Substitutions in a nanobody directed at a PH domain-containing protein

The target, a PH domain-containing protein from Pseudomonadota, has the sequence: MDQRDEKRAWVTAIMTFIETQPYDPDRCARYVYTEALDAQAYRYRDRRLDTLLDTIGGMSAGDEFHYSRDELVEMLRSYLRDAE

The starting nanobody has the sequence: QVQLVESGGGVVQPGRSLRLSCAASGSISSFTILGWYRQAPGKQRELVASITSGDDRINYADSVKGRFTISRDNSKNTMYLQMNSLKPEDTAVYYCYAFSFFLARISGDGDLDYWGQGTQVTVSS

Here is the predicted structure of the unmutated complex.
């Protein structure tokens, strides 16, 4: 599996988690933190992916930094469109 | 370890301006959130202004909108808070703040946020 396919599977898994669970920004941030470490996702050196992961993870910094479910899903879909 | 150092605080009359600076020992482009908090005596610390690097979203507390401007200069590893039309209610210790999801990722369970030591701003006639 090449790195492009791995990254796309990763972003799709995040989006599925957000869409299929009751929405909780802190839980989304924790999911991304745990999954990014397990997969060593930063090894791809992909700035768009790194920025996306950091944005979601940044929601753990406080309520002021929360995005809505729709905002997060659109960010993830935008990444997938641009990575094609 | 990241260090944040504030400068530019002082005593000024109402209606005047101050510019706070926050110099970082690491690259500020690696922080997810950069911001300023303030704490007046006997009050809880509150967010004044922040920049989220992913979408450059800028947030301001309602009490400072239109008067304060946050900015950054990545080449100088410095964040700024321009404070115009200062009021006595702005009197507080101002802290620069940084959050880095990336640094936590490479160090495992390390700290996600970093705080400066604070700089006093006093607005008094």
């Amino acid at each position: 599996m090449d790195q492009r396919d791995e990254k796309r599977a990763w972003v799709t898994a995040i989006m599925t988690f957000i869409e299929t669970q009751p929405y909780d920004p802190d839980r989304c941030a924790r999911y991304v933190y745990t999954e990014a470490l397990d997969a060593q996702a930063y090894r791809y050196r992909d700035r768009r992916l790194d920025t996306l992961l950091d944005t979601i993870g940044g929601m753990s910094a406080g309520d002021e930094f929360h995005y809505s479910r729709d905002e997060l899903v659109e960010m993830l879909r935008s990444y997938l469109r641009d990575a094609e | 370890q990241v260090q944040l150092v504030e400068s530019g605080g002082g005593v000024v009359q109402p209606g005047r301006s101050l510019r706070l600076s926050c110099a970082a020992s690491g690259s500020i482009s690696s922080f997810t959130i950069l911001g300023w908090y303030r704490q007046a005596p006997g009050k809880q610390r509150e967010l004044v202004a922040s920049i989220t690097s992913g979408d450059d979203r800028i947030n301001y507390a309602d009490s400072v909108k239109g008067r304060f401007t946050i900015s950054r200069d990545n080449s100088k590893n410095t964040m700024y808070l321009q404070m115009n039309s200062l009021k006595p209610e702005d009197t507080a210790v101002y802290y620069c703040y940084a959050f880095s999801f990336f640094l936590a990722r490479i160090s495992g369970d390390g700290d996600l946020d970093y705080w400066g030591q604070g700089t006093q701003v006093t607005v008094s006639s």

The site is largely helical. The binder's CDR3 lies across target Y33, Y42, D54 and the small residues G57, G58 and A61, while CDR1 meets D54, G58 and F65, and CDR2 meets F65 and Y67 in an adjoining loop. Numbering is sequential along each chain and follows no antibody scheme. All structures and binding effects described here are computed, not measured. Each step alters the reference, the best design so far, and every substitution is in the binder.

Were the binder to take on F to Y at position 99, R to F at 105 and I to R at 106, binding is predicted to improve. The new hydroxyl lets Y99 hydrogen-bond to target Y33 and the G57 backbone. F105 trades a salt bridge to target D54 and a hydrogen bond to Y42 for nonpolar contact with L37 and Y42, while binder S100 picks up D54. R106 has no lasting partner here. The credit cannot be divided, and all three enter the reference.

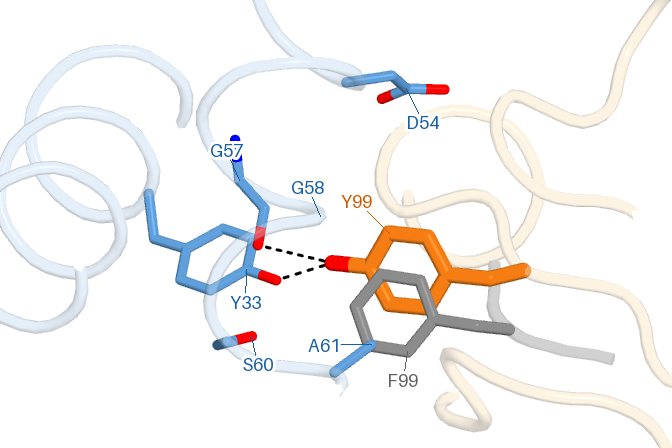
F to Y at position 99 near target Y33, G57 and G58, with the old side chain gray, the new one orange and target residues blue. Each close-up shows one of several predicted models, with close polar atoms joined by dashes; some don't hold up in repeat predictions, and the text doesn't count them.

By the model's reckoning, T to I at position 52 with G to I at 54 makes a stronger binder. Both original residues only graze the target. Binder I52 now rests against target F65 and Y67, and binder I54 against T51, L52, T55 and M75. Burial of this mostly nonpolar surface probably explains the gain, and both are kept.

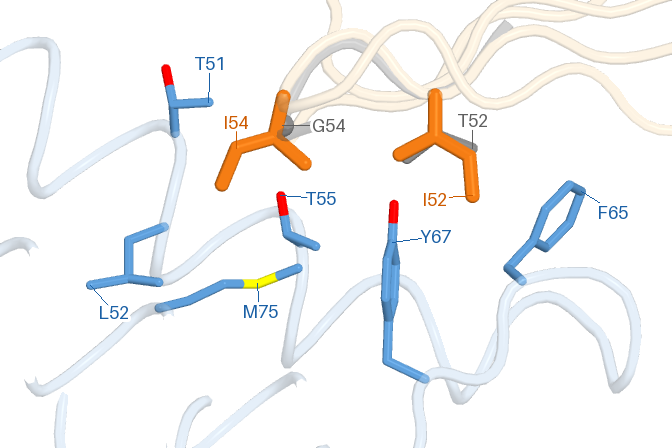
The isoleucine substitutions at positions 52 and 54 among target T51, L52, T55, F65, Y67 and M75.

The next step, G to S at position 110, is classed by prediction as affinity-neutral. Neither residue holds a contact with the target, and although binder Y99 loses its bond to target Y33 and its contact with D54, the reference stands.

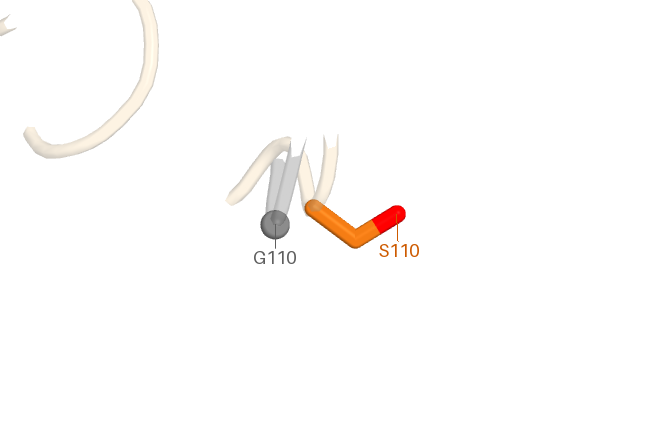
G to S at position 110, with no target residue near enough to draw.

Assessed against the target, F to I at position 102 gives a computed gain in affinity. Isoleucine leaves target Y42 for L53 and D54, retaining D50 and the backbone hydrogen bond to D54. Binder Y99 and F101 also widen their packing, suggesting that the smaller, branched side chain seats the loop better. It is carried forward.

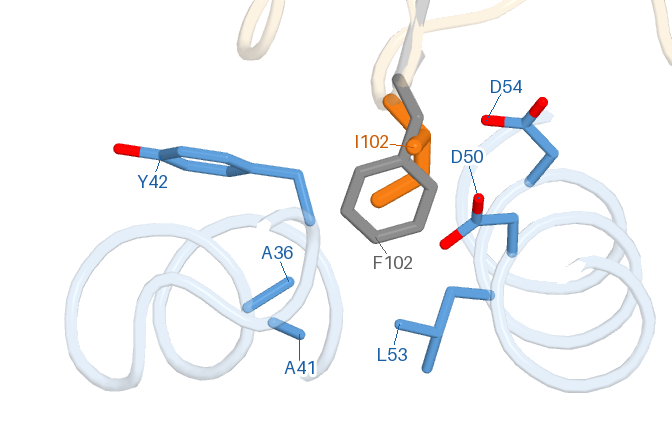
F to I at position 102 beside target Y42, D50, L53 and D54.

With D to F at position 55, F to P at 105 and R to V at 106, the predicted grip is far looser. The variant cannot be placed reliably on the target. In the reference, binder D55 hydrogen-bonds to target Y67, F105 covers Y33, A36, L37 and Y42, and R106 by now forms a salt bridge with D50. Losing any of these could matter, and nothing is kept.

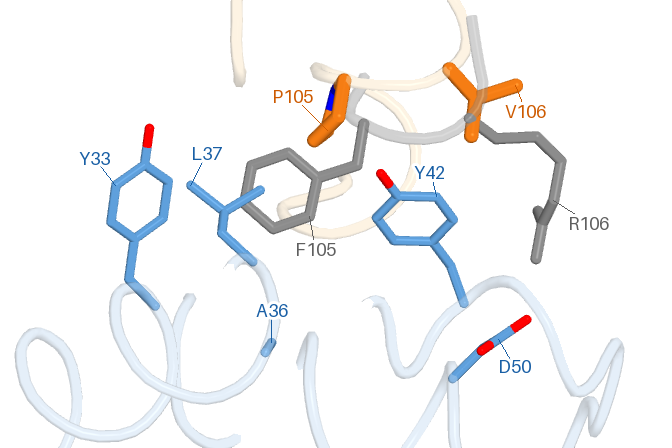
F to P at position 105 and R to V at 106 near target L37, Y42 and D50.

Were the reference to receive I to G at position 54, Y to F at 99 and F to L at 105, a large loss of binding would be expected. Glycine vacates the patch around target L52 and M75, and F99 cannot hydrogen-bond to the backbone of target G57 and G58. L105 retains the partners of phenylalanine, so the first two changes are the likelier causes. All are discarded.

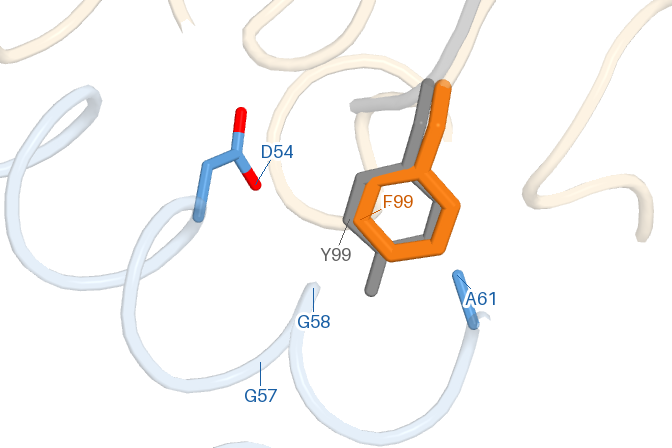
Y to F at position 99 beside target D54, G57, G58 and A61.

In the model, F to L at position 101 binds about as well as the reference, which is retained. Leucine keeps target Y33 and the backbone bond to D54 but no longer reaches A36, L53 or G57. The ring's extra reach apparently adds little.

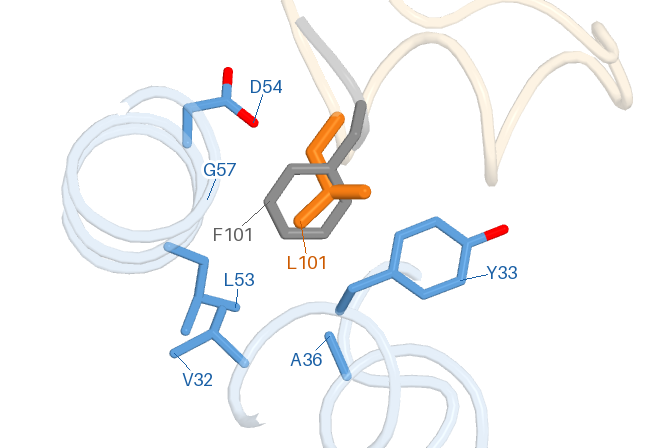
F to L at position 101 near target Y33, A36, L53, D54 and G57.

Combining F to L at position 101, S to L at 107 and G to S at 110 is predicted to enhance affinity. L101 lies against target Y33 and D54, and binder R106 exchanges a backbone hydrogen bond to target Y42 for packing against it. Positions 107 and 110 remain without steady partners, so the contacts do not explain the gain. The two substitutions already tried were neutral alone, pointing to L107 or a joint effect. This variant becomes the reference.

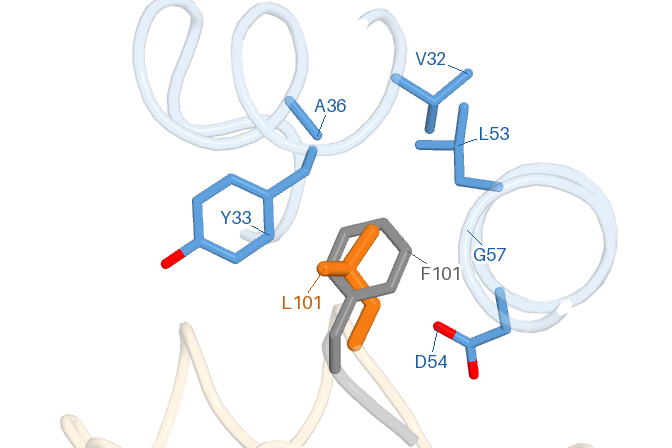
F to L at position 101 with target V32, Y33 and D54.

The variant with S to N at position 30, T to G at 32 and I to F at 102 shows a computed loss in affinity. N30 remains peripheral. G32 bonds to target D54 through its backbone but lacks threonine's packing, and F102 gives up target L53, consistent with the earlier preference for isoleucine. The set is dropped.

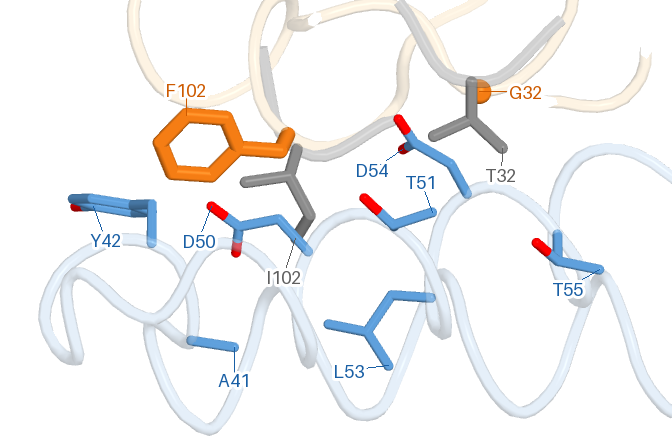
I to F at position 102 and T to G at 32 around target Y42, D50, L53 and D54.

After S to R at position 30, the modelled grip is neither tighter nor looser. Arginine, like serine, only brushes target D54 and forms no salt bridge, so its charge seems to go unused. The reference is unchanged.

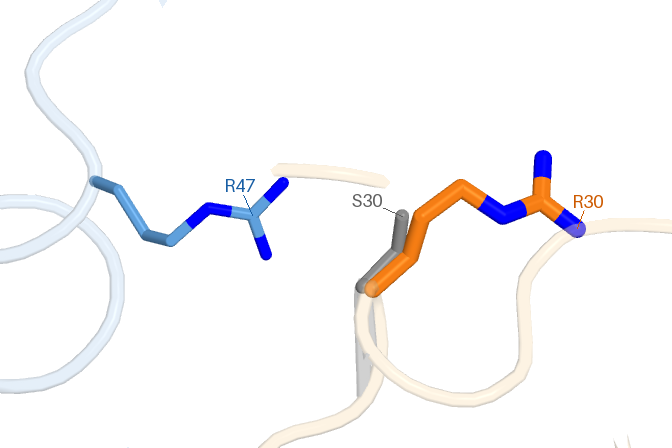
S to R at position 30 near target R47.

Were F to D at position 31 and Y to T at 99 introduced, the predicted result would be a large loss of binding. No dependable bound arrangement emerges. F31 has no steady target contact, though it might support its own loop, and threonine is probably too short to replace tyrosine's bonds to target G57 and G58. Neither is adopted.

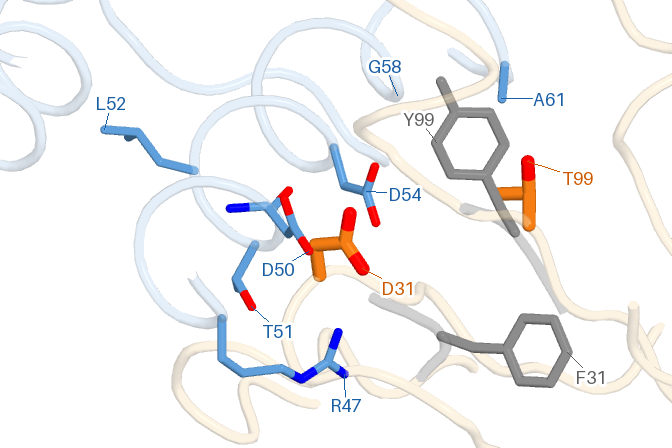
Y to T at position 99 and F to D at 31, laid onto the reference pose near target R47, D54, G58 and A61.

The model reckons that Y to R at position 99, S to G at 100 and D to N at 111 make a much weaker binder. R99 bonds to target S60 and touches A61, abandoning the two glycines, while G100 loses serine's hydrogen bond to target D54. Position 111 stays clear of the target. The lost bonds, and perhaps a more flexible loop, plausibly account for the decline, and the reference stays.

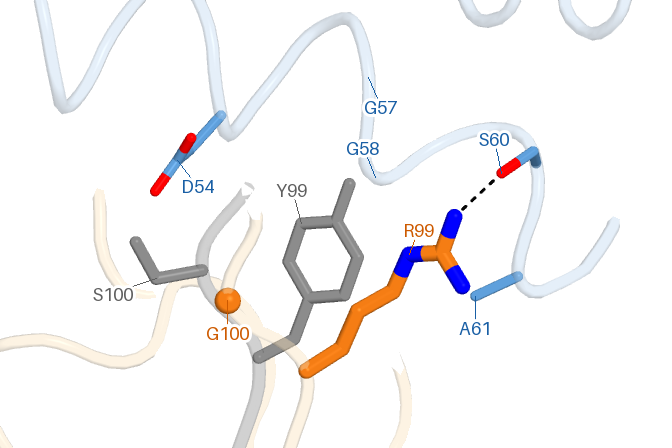
Y to R at position 99 and S to G at 100 near target D54, G57, G58, S60 and A61.

Together, F to D at position 31, T to Q at 32 and I to Y at 102 are predicted to be strongly affinity-reducing. D31 gains a salt bridge to target R47, but Q32 and Y102 both lose hydrogen bonds to target D54, and Y102 misses L53. Binder I33 also leaves target G58 and F65. The new ion pair seems unable to offset these losses, and none is kept.

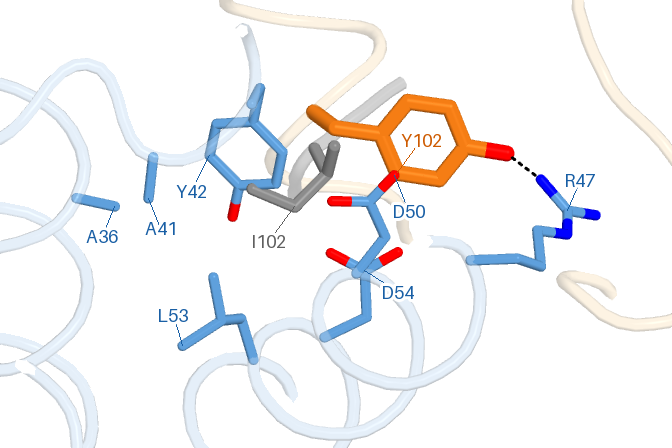
I to Y at position 102 among target Y42, D50, L53 and D54.

Evaluated alone, D to F at position 55 produces a large computed loss in affinity and is set aside. The ring touches target M75 but forfeits the hydrogen bond to Y67. Binder I52 also loses target Y67, and binder I54 loses target L52, so the aspartate probably helps position CDR2 as a whole.

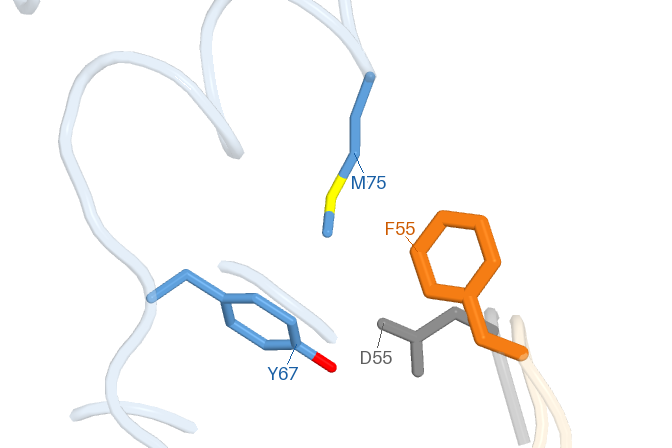
D to F at position 55 near target Y67 and M75.

With I to E at position 102, F to M at 105 and L to V at 112, the expected grip is looser. E102 loses target L53 and brings negative charge close to D50 and D54, where repulsion is likely. M105 and V112 both lose target Y33. The reference again holds.

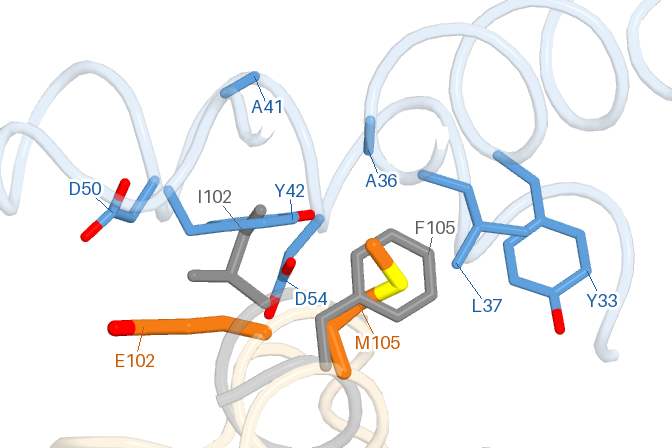
I to E at position 102 and F to M at 105 near target Y33, Y42, D50 and D54.

Were the binder given I to L at position 33, D to T at 55 and R to L at 106, predicted binding would fall sharply. The model finds no reliable placement. The substitutions reshape the side chain facing target G58 and F65, replace the aspartate bonded to Y67 and remove the charge paired with D50. Their shares are unknown, and none is retained.

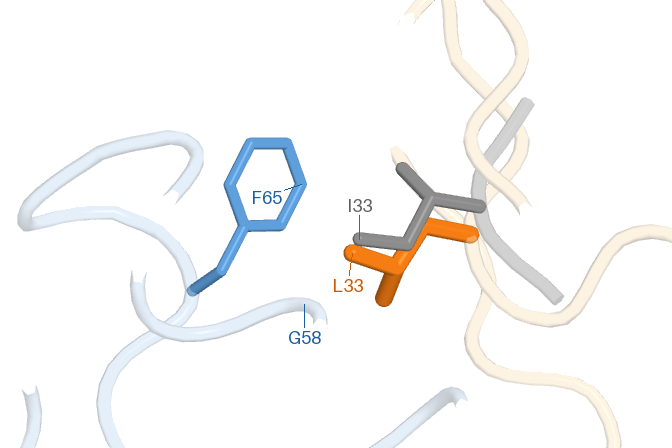
I to L at position 33 beside target G58 and F65.

The best design overall is the reference from the eighth step, carrying I52, I54, Y99, L101, I102, F105, R106, L107 and S110. Its interface is modelled with confidence, and it is predicted to bind far better than the start. Its sequence is: QVQLVESGGGVVQPGRSLRLSCAASGSISSFTILGWYRQAPGKQRELVASIISIDDRINYADSVKGRFTISRDNSKNTMYLQMNSLKPEDTAVYYCYAYSLILAFRLGDSDLDYWGQGTQVTVSS

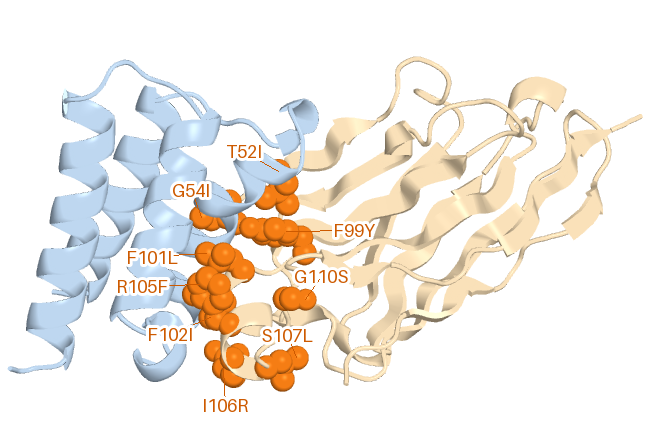
The final complex, with the target pale blue, the binder pale orange and side chains that differ from the start as orange spheres.

For this target, the predictions favor nonpolar packing anchored by well-placed hydrogen bonds. In CDR2 they favor isoleucines at binder 52 and 54, covering target F65, Y67, L52 and M75, with aspartate at 55 bonded to Y67. In CDR3 they favor tyrosine at 99, reaching the backbone of target G57 and G58, and a branched aliphatic residue at 102, against L53. Target D54 is a hub for hydrogen bonds from binder T32, S100 and the backbone at 101 and 102.

The better designs also place a large hydrophobic side chain at 105, over target Y33, L37 and Y42, and arginine at 106, opposite D50, although neither is tested alone. Position 101 accepts leucine or phenylalanine, and positions 30 and 110 tolerate the changes tried. The predictions argue most directly against phenylalanine at 55 or 102. On the evidence of combined substitutions, they also discourage replacing Y99, emptying position 54, disturbing the bonds to target D54 and adding acidic residues beside target D50 and D54.